User: The target is a bacterial JAB domain-containing protein: MNILNNHVKQKIKEHSLNETPRECCGLILDIGGEIEVLRCKNVAKDNKKNFRIDEIDYLNASKRGSIKAYYHSHPHDEVGRFSGADAQVSRAQNIPLIMYSIFHDNFYQLDHE

The starting minibinder is: SADDERLLDQVMEMSRSAADDEELVRRIKARFPARHLAKLRDRILARNPKLKKVIDALVGPALLFQN

This is the structural model for those sequences.
Amino acid sequence: MNILNNHVKQKIKEHSLNETPRECCGLILDIGGEIEVLRCKNVAKDNKKNFRIDEIDYLNASKRGSIKAYYHSHPHDEVGRFSGADAQVSRAQNIPLIMYSIFHDNFYQLDHE
Amino acid sequence: SADDERLLDQVMEMSRSAADDEELVRRIKARFPARHLAKLRDRILARNPKLKKVIDALVGPALLFQN
């Protein structure tokens, strides 16, 4: 199943543009066989350069459905690549991490391995 | 370690006394760093598998922040 379909991409792009210059973040859920994009609060101290999904948003999402991916945006990064921190997150949770680069207008996905 | 055992005991006590999962998340977050919870995740869930969503909400967001 392609969790990064055109509908999901559009929802993430809209969220990212609404939050700039802050990083947006959120979750992609499977709710009863439907893929949903859930916007979450970015509670990182430096939310222009980092993201941290609010724990209560995460908890409530996990009660609604199966978390299939994390997503976040890079509004200021001129390099469209994942950081080492992004890779560590994906491995620790066995859940794909999606990044939308506003500068490149492009989506990147890091699968767990 | 003594700190590990204190964490495990207090998390179990909080799980019995908290009114709901949101309160439990808030209480655990206030007492213990996410890295310590991540270290002990498997031990916490061995004692009470029903805490999976609570613990993952505390650990998951924290692992996303590395900078």

Reply: All structures and binding effects here are model predictions, not experimental findings.

User: Give a verdict on the binder substitutions Val59Ile/Leu63Phe: tighter, looser, or the same binding?

Reply: About the same, as predicted. Either side chain at 59 only grazes target Gln93, while position 63 trades Gln93 for target Val89. The starting sequence remains the working design.

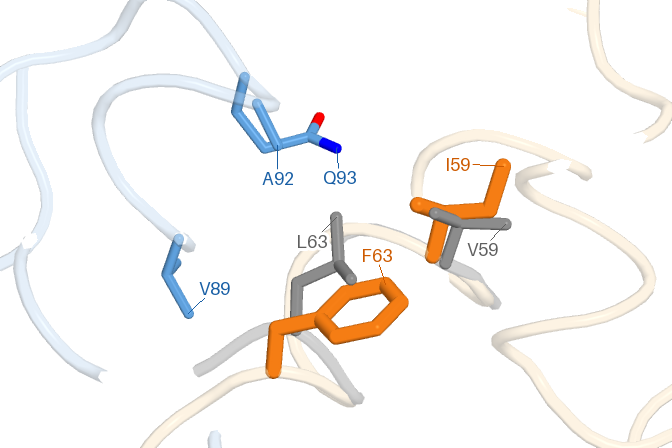
Val59Ile/Leu63Phe near target Val89, Ala92 and Gln93, with old side chains gray, new ones orange and target residues blue. Here and below, any dashes link polar atoms that lie close in one sampled model; a bond that most other predictions lack is treated as absent in the text.

User: With Ala57Leu/Leu64Tyr, is binding tightened or loosened?

Reply: Greatly loosened, by the look of the prediction. Ala57 rests against target Tyr58 and Leu59, and Leu64 against target Phe51 and Val89. The candidate cannot be placed reliably; either larger side chain might crowd the interface.

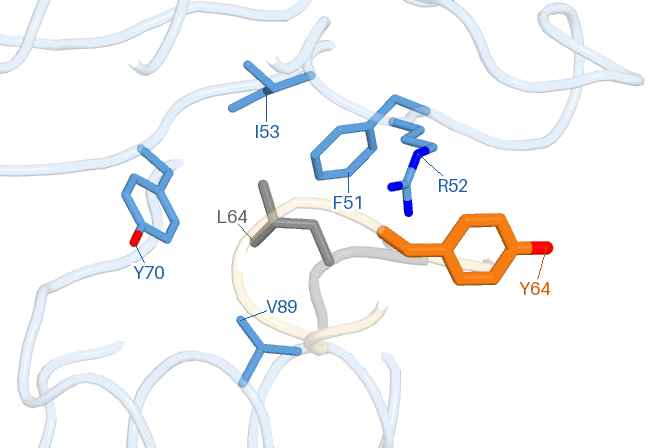
Leu64Tyr with target Phe51, Tyr70 and Val89.

User: Is Ala57Glu/Phe65Leu likely to strengthen binding?

Reply: No, it is predicted to weaken it sharply, leaving no dependable pose. Glutamate brings bulk and charge to alanine's hydrophobic contact, and leucine replaces a ring lying against target Ala44, Asn50 and Arg52. The two effects cannot be separated here.

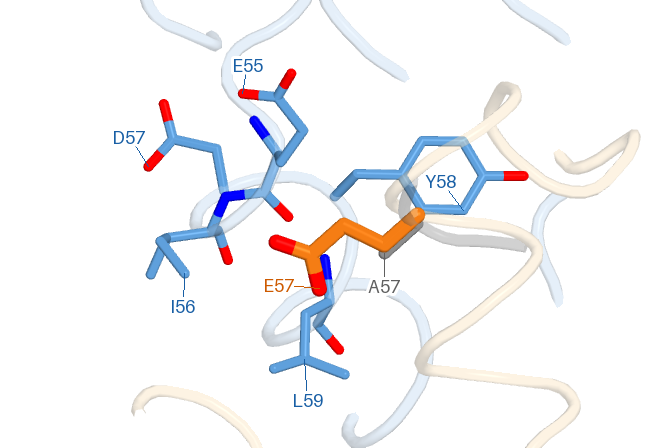
Ala57Glu laid onto the earlier pose, beside target Glu55, Tyr58 and Leu59.

User: Could Gly60Trp/Leu64Ile weaken the interaction?

Reply: Unlikely; it is expected to strengthen it. Gly60 hardly reaches the target, whereas tryptophan lies against its Tyr58, Ala92 and Gln93. Ile64 keeps target Phe51 and Val89 and adds Tyr70. Burying more surface plausibly helps, though neither substitution earns the credit alone. Both enter the working design.

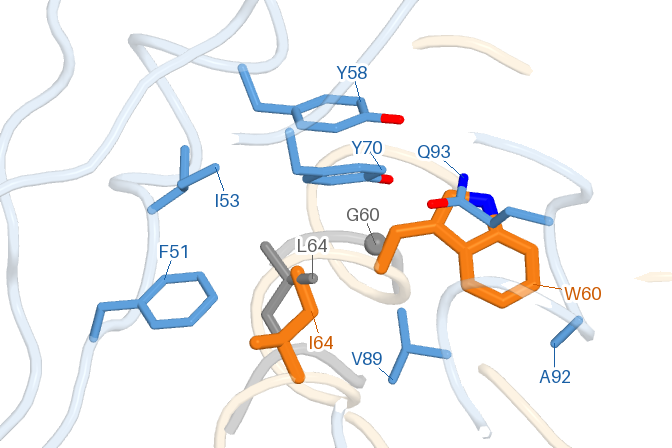
Gly60Trp/Leu64Ile among target Phe51, Tyr58, Tyr70, Val89, Ala92 and Gln93.

User: Is the Glu22Trp candidate predicted to be the better binder?

Reply: No, predicted comparable, so Glu22 stays. Both residues touch target Ile56 and hydrogen-bond to Asn60. Tryptophan also reaches target Leu59 and Lys63, but binder Asp21 loses Leu59, perhaps offsetting the gain.

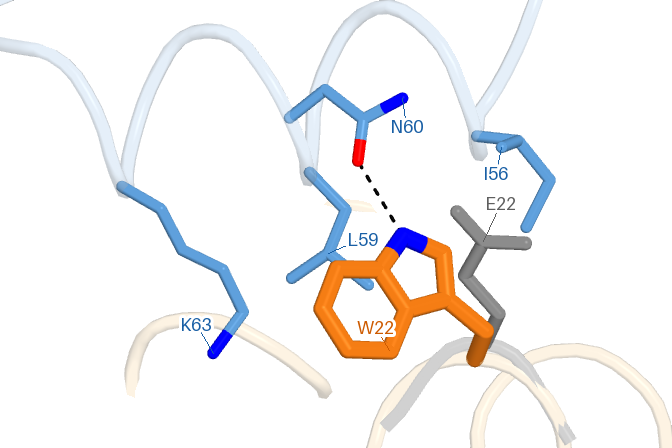
Glu22Trp with target Ile56, Leu59, Asn60 and Lys63.

User: Does Asp21Phe/Lys29Glu favor binding or disfavor it?

Reply: It strongly disfavors it in the model, which finds no convincing pose. Two salt bridges are removed, from Asp21 to target Lys63 and from Lys29 to target Glu55. The new glutamate may also repel Glu55.

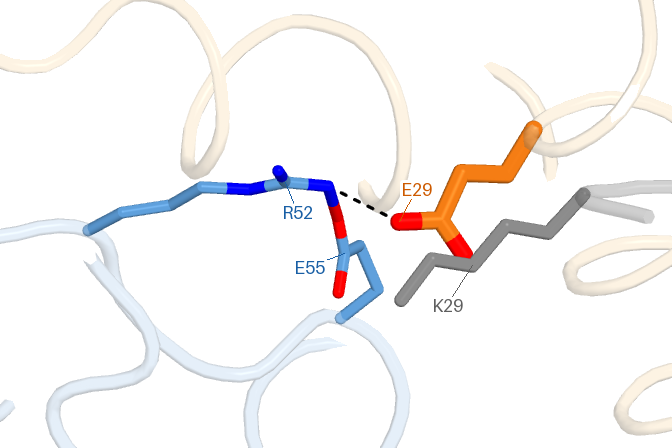
Lys29Glu beside target Arg52 and Glu55.

User: What is the verdict on Lys53Arg/Phe65Ile: tighter, looser, or the same?

Reply: Much the same predicted binding, so neither is kept. Arg53 retains target Ser62 and Lys63 and adds a hydrogen bond to the Ser62 backbone, while Ile65 loses phenylalanine's steady contacts. Gain and loss may cancel.

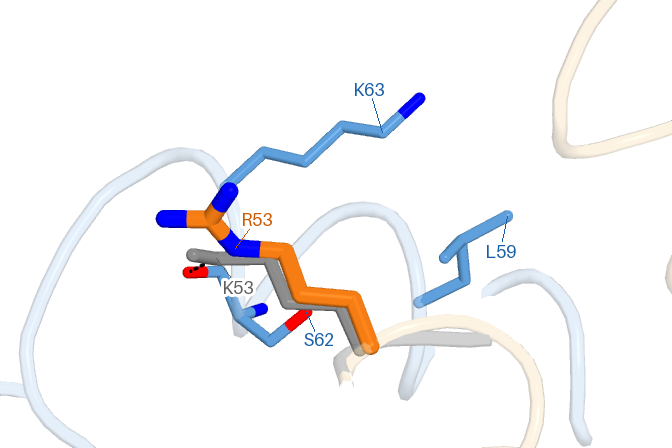
Lys53Arg with target Leu59, Ser62 and Lys63.

User: Does Asp21Asn/Ala62Val tighten or loosen binding?

Reply: It loosens it greatly, going by the model. Neutral Asn21 keeps target Leu59 but loses the Lys63 salt bridge. Ala62 brushes target Arg52, while valine finds no steady partner. The binder shifts, pulling its Pro61 off target Ile53 and Tyr58, and either substitution could be responsible.

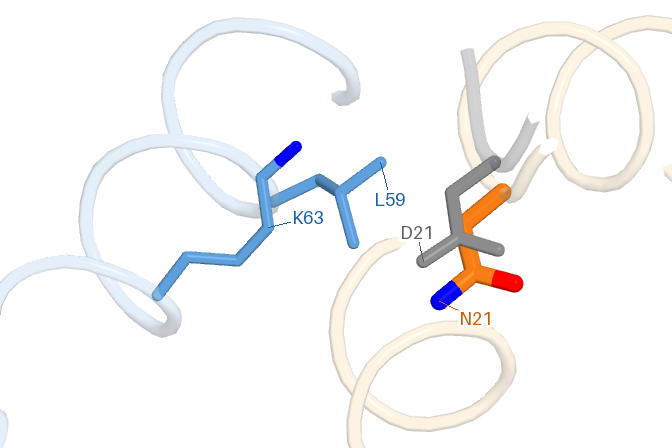
Asp21Asn beside target Leu59 and Lys63.

User: Is Leu58Lys/Trp60His likely to strengthen binding?

Reply: No, predicted binding is far weaker, with no reliable placement. Histidine offers less surface than tryptophan to target Tyr58, Ala92 and Gln93. Binder Leu58 only skims target Glu55, so its contacts say little about lysine's part.

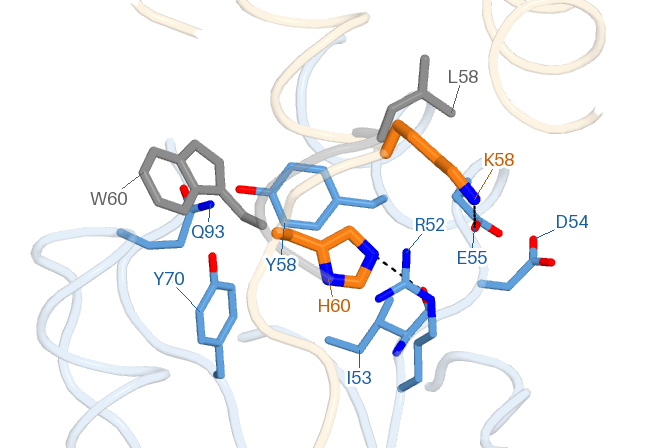
Leu58Lys/Trp60His near target Glu55, Tyr58 and Gln93.

User: Could Ala62Leu weaken the interaction?

Reply: Yes, it is predicted to. Leucine makes no lasting contact where alanine brushes target Arg52, yet the pose moves: binder Trp60 leaves target Gln93 for Arg52 and Ile53, and binder Ala57 and Pro61 each lose a partner. Bulk at 62 may disturb the seating indirectly.

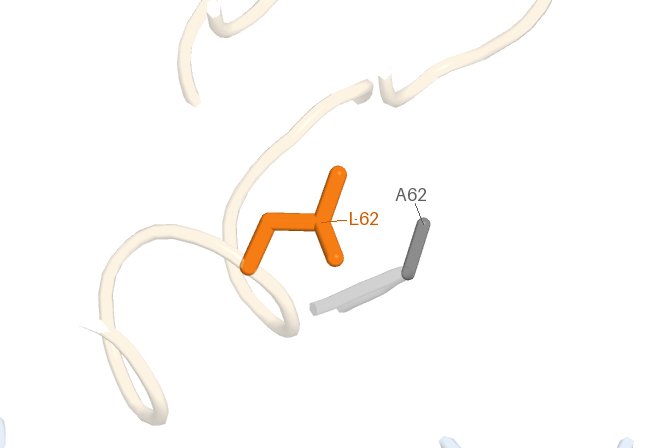
Ala62Leu with the old binder laid onto the new pose and no target residue close enough to draw.

User: Is Lys29Arg/Phe65Trp predicted to bind better?

Reply: No, predicted comparable, and the working design stands. Arg29 preserves the salt bridge to target Glu55, along with the like charge near target Arg52. Trp65 touches only Arg52, so the larger ring adds no partner.

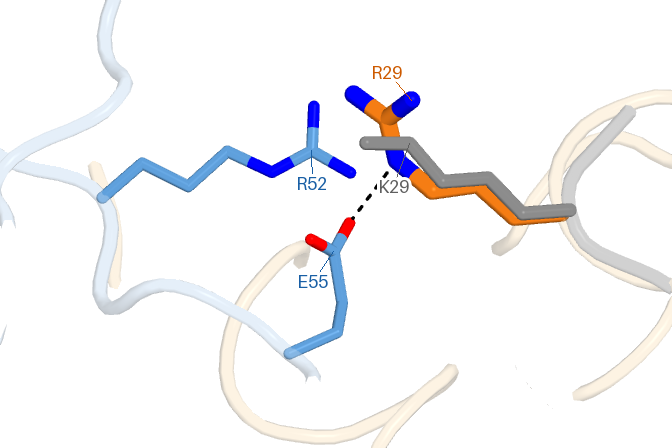
Lys29Arg beside target Arg52 and Glu55.

User: Does Asp21Glu favor binding or disfavor it?

Reply: Neither, the prediction suggests, so Asp21 stays. Glutamate loses target Leu59 but keeps the salt bridge to target Lys63. Both candidates lacking this acid fare badly, hinting that charge matters more than length, although each carries a second substitution.

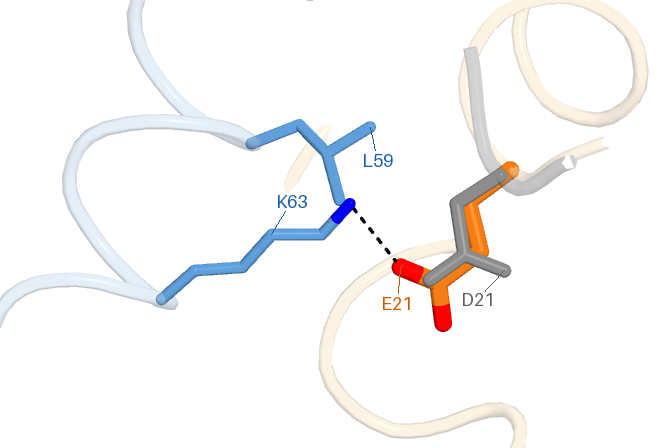
Asp21Glu with target Leu59 and Lys63.

User: Give a verdict on Val54Ser/Leu58Lys: tighter, looser, or the same?

Reply: Far looser in the prediction, with no trustworthy pose. Val54 and Leu58 only graze target Leu59 and Glu55, respectively, so direct contacts do not explain it. These hydrophobic residues may support the binder's own fold.

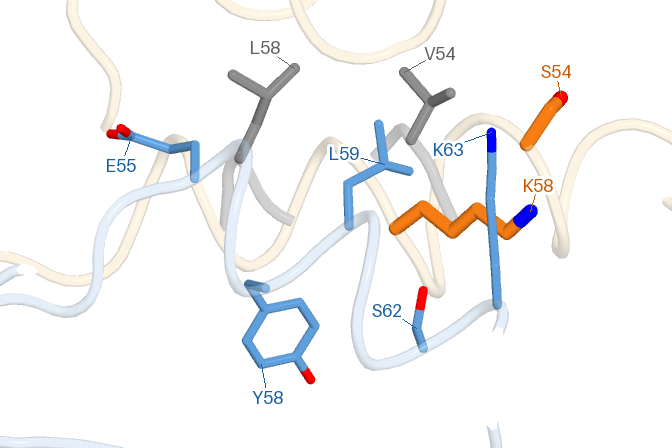
Val54Ser/Leu58Lys laid onto the earlier pose, near target Glu55, Tyr58 and Leu59.

User: With Trp60Gln, is binding tightened or loosened?

Reply: Loosened, as modelled. Glutamine keeps target Tyr58 but exchanges Ala92 and Gln93 for Arg52 and Ile53, hydrogen-bonding to the latter's backbone. The pose shifts, and binder Ile64 loses target Tyr70. The new bond apparently cannot replace a broad aromatic face.

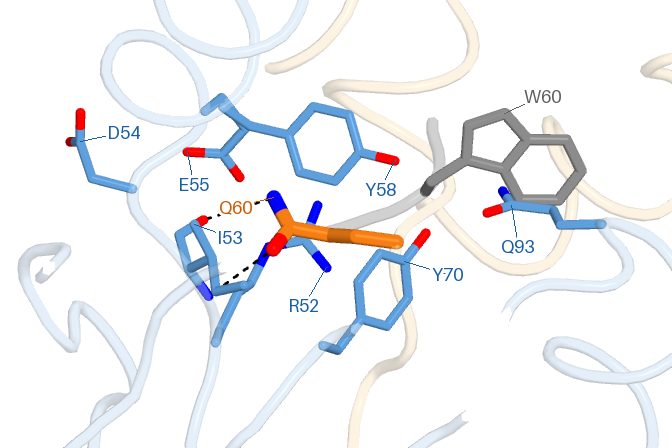
Trp60Gln with target Arg52, Ile53, Tyr58 and Gln93.

User: Is Glu22Val/Ile64Leu likely to strengthen binding?

Reply: Yes, that is the prediction. Val22 keeps target Ile56 but gives up the Asn60 hydrogen bond, and binder Arg26 loses contact with Ile56. Leucine, restored at 64, holds target Phe51, Tyr70 and Val89 and also reaches Asp86 and Leu97. A better hydrophobic fit at either site could explain it. Both join Trp60 in the working design.

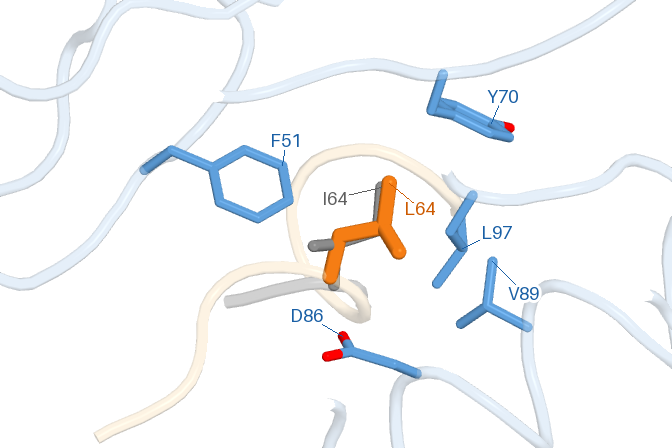
Ile64Leu among target Phe51, Tyr70, Asp86, Val89 and Leu97.

User: Could Ala57Met weaken the interaction?

Reply: Yes, it is expected to weaken it severely, and no credible pose emerges. Methionine is hydrophobic too, so the likely trouble is size: alanine's place against target Tyr58 and Leu59 seems too tight for it.

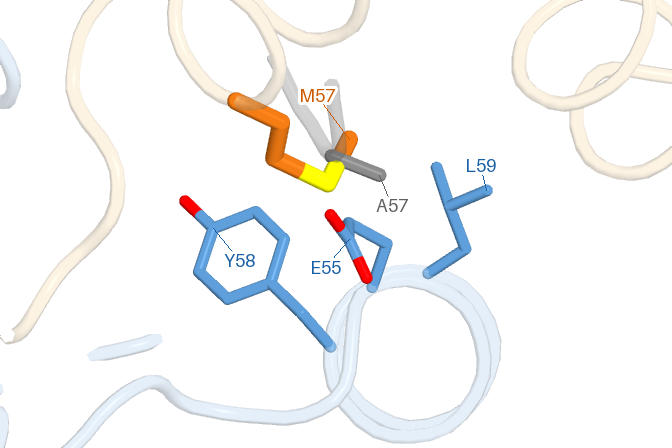
Ala57Met beside target Glu55, Tyr58 and Leu59.

User: Is the Phe65Glu candidate predicted to be the better binder?

Reply: Yes, predicted better. This loop residue still lies against target Ala44 and Arg52, but now forms a salt bridge with Arg52 and a hydrogen bond to the backbone of target Lys45. An acid seems to suit this positive patch better than a hydrophobic group. Glu65 enters the working design.

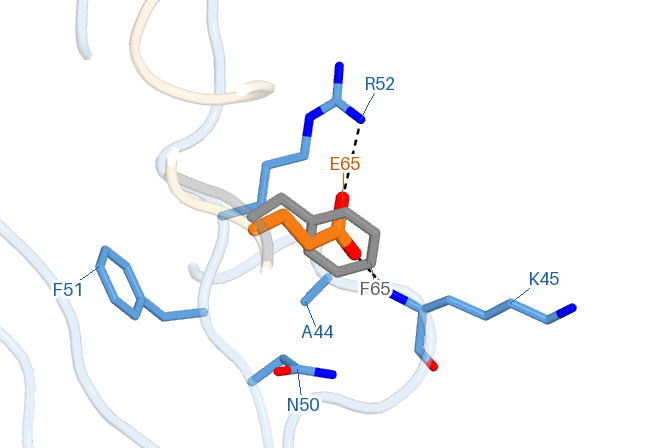
Phe65Glu with target Ala44, Lys45 and Arg52.

User: Does Ala57Val favor binding or disfavor it?

Reply: It heavily disfavors it in the model, leaving the placement uncertain. Even two extra methyl groups appear too much against target Tyr58 and Leu59, and valine's branching also suits a helix less well.

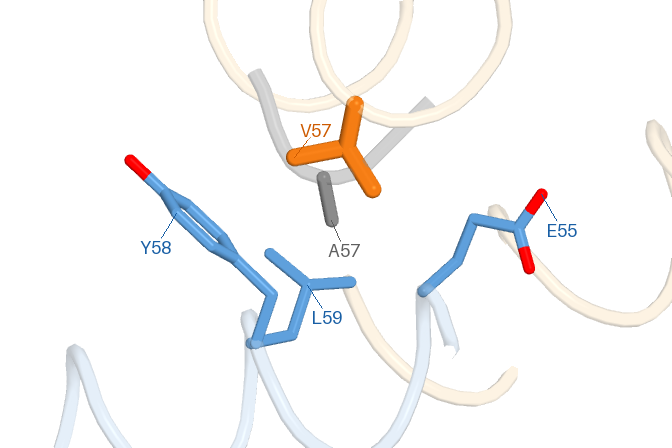
Ala57Val beside target Glu55, Tyr58 and Leu59.

User: And the verdict on Gln66His: tighter, looser, or the same?

Reply: About the same computed binding, so Gln66 stays. Histidine keeps the hydrogen bond to target Asp86, adds one to target Ser83 and nestles against both. The backbone of binder Asn67 gains a bond to target Asn50, but binder Glu65 loses its bond to target Lys45, possibly evening things out.

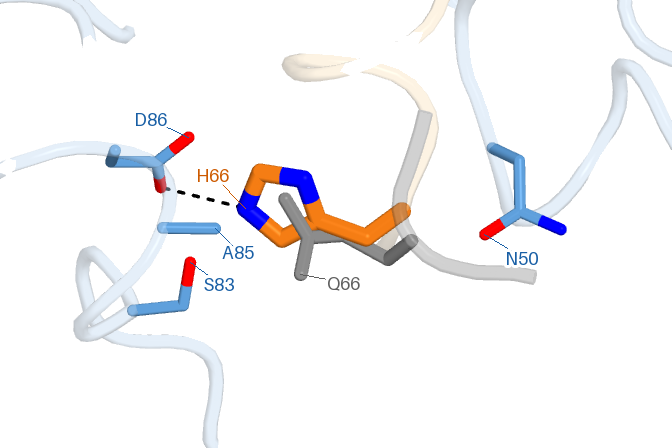
Gln66His with target Asn50, Ser83 and Asp86.

User: Which design is best overall, and what does this target want?

Reply: The working design with Glu22Val/Gly60Trp/Phe65Glu, predicted to bind far better than the start: SADDERLLDQVMEMSRSAADDVELVRRIKARFPARHLAKLRDRILARNPKLKKVIDALVWPALLEQN

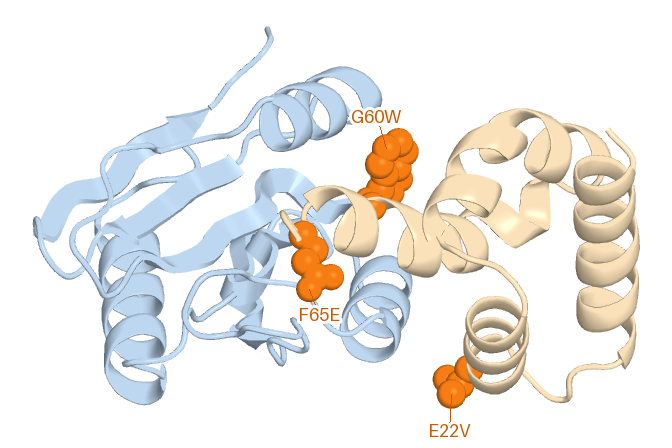
The final complex, with the target pale blue, the binder pale orange and side chains that differ from the start as orange spheres.

The predictions favor a hydrophobic center on the binder's fourth helix. A broad aromatic, Trp60, covers target Tyr58, Val89, Ala92 and Gln93. Binder Pro61 meets target Ile53 and Tyr58, while an aliphatic residue at 64 meets target Phe51, Tyr70 and Val89. Position 57 seems to need a small side chain, since every larger replacement for alanine fares far worse. On the second helix, binder Val22 and Val25 cover target Ile56.

Around that center, the predictions favor complementary charges: an acid at 21 for target Lys63, a base at 29 for target Glu55, and glutamate at 65 for target Arg52. They argue against bulk at 57 or 62 and against shrinking Trp60. Less certainly, because the substitutions come in pairs, they also disfavor polar residues at 54 and 58 and losing the salt bridges at 21 and 29.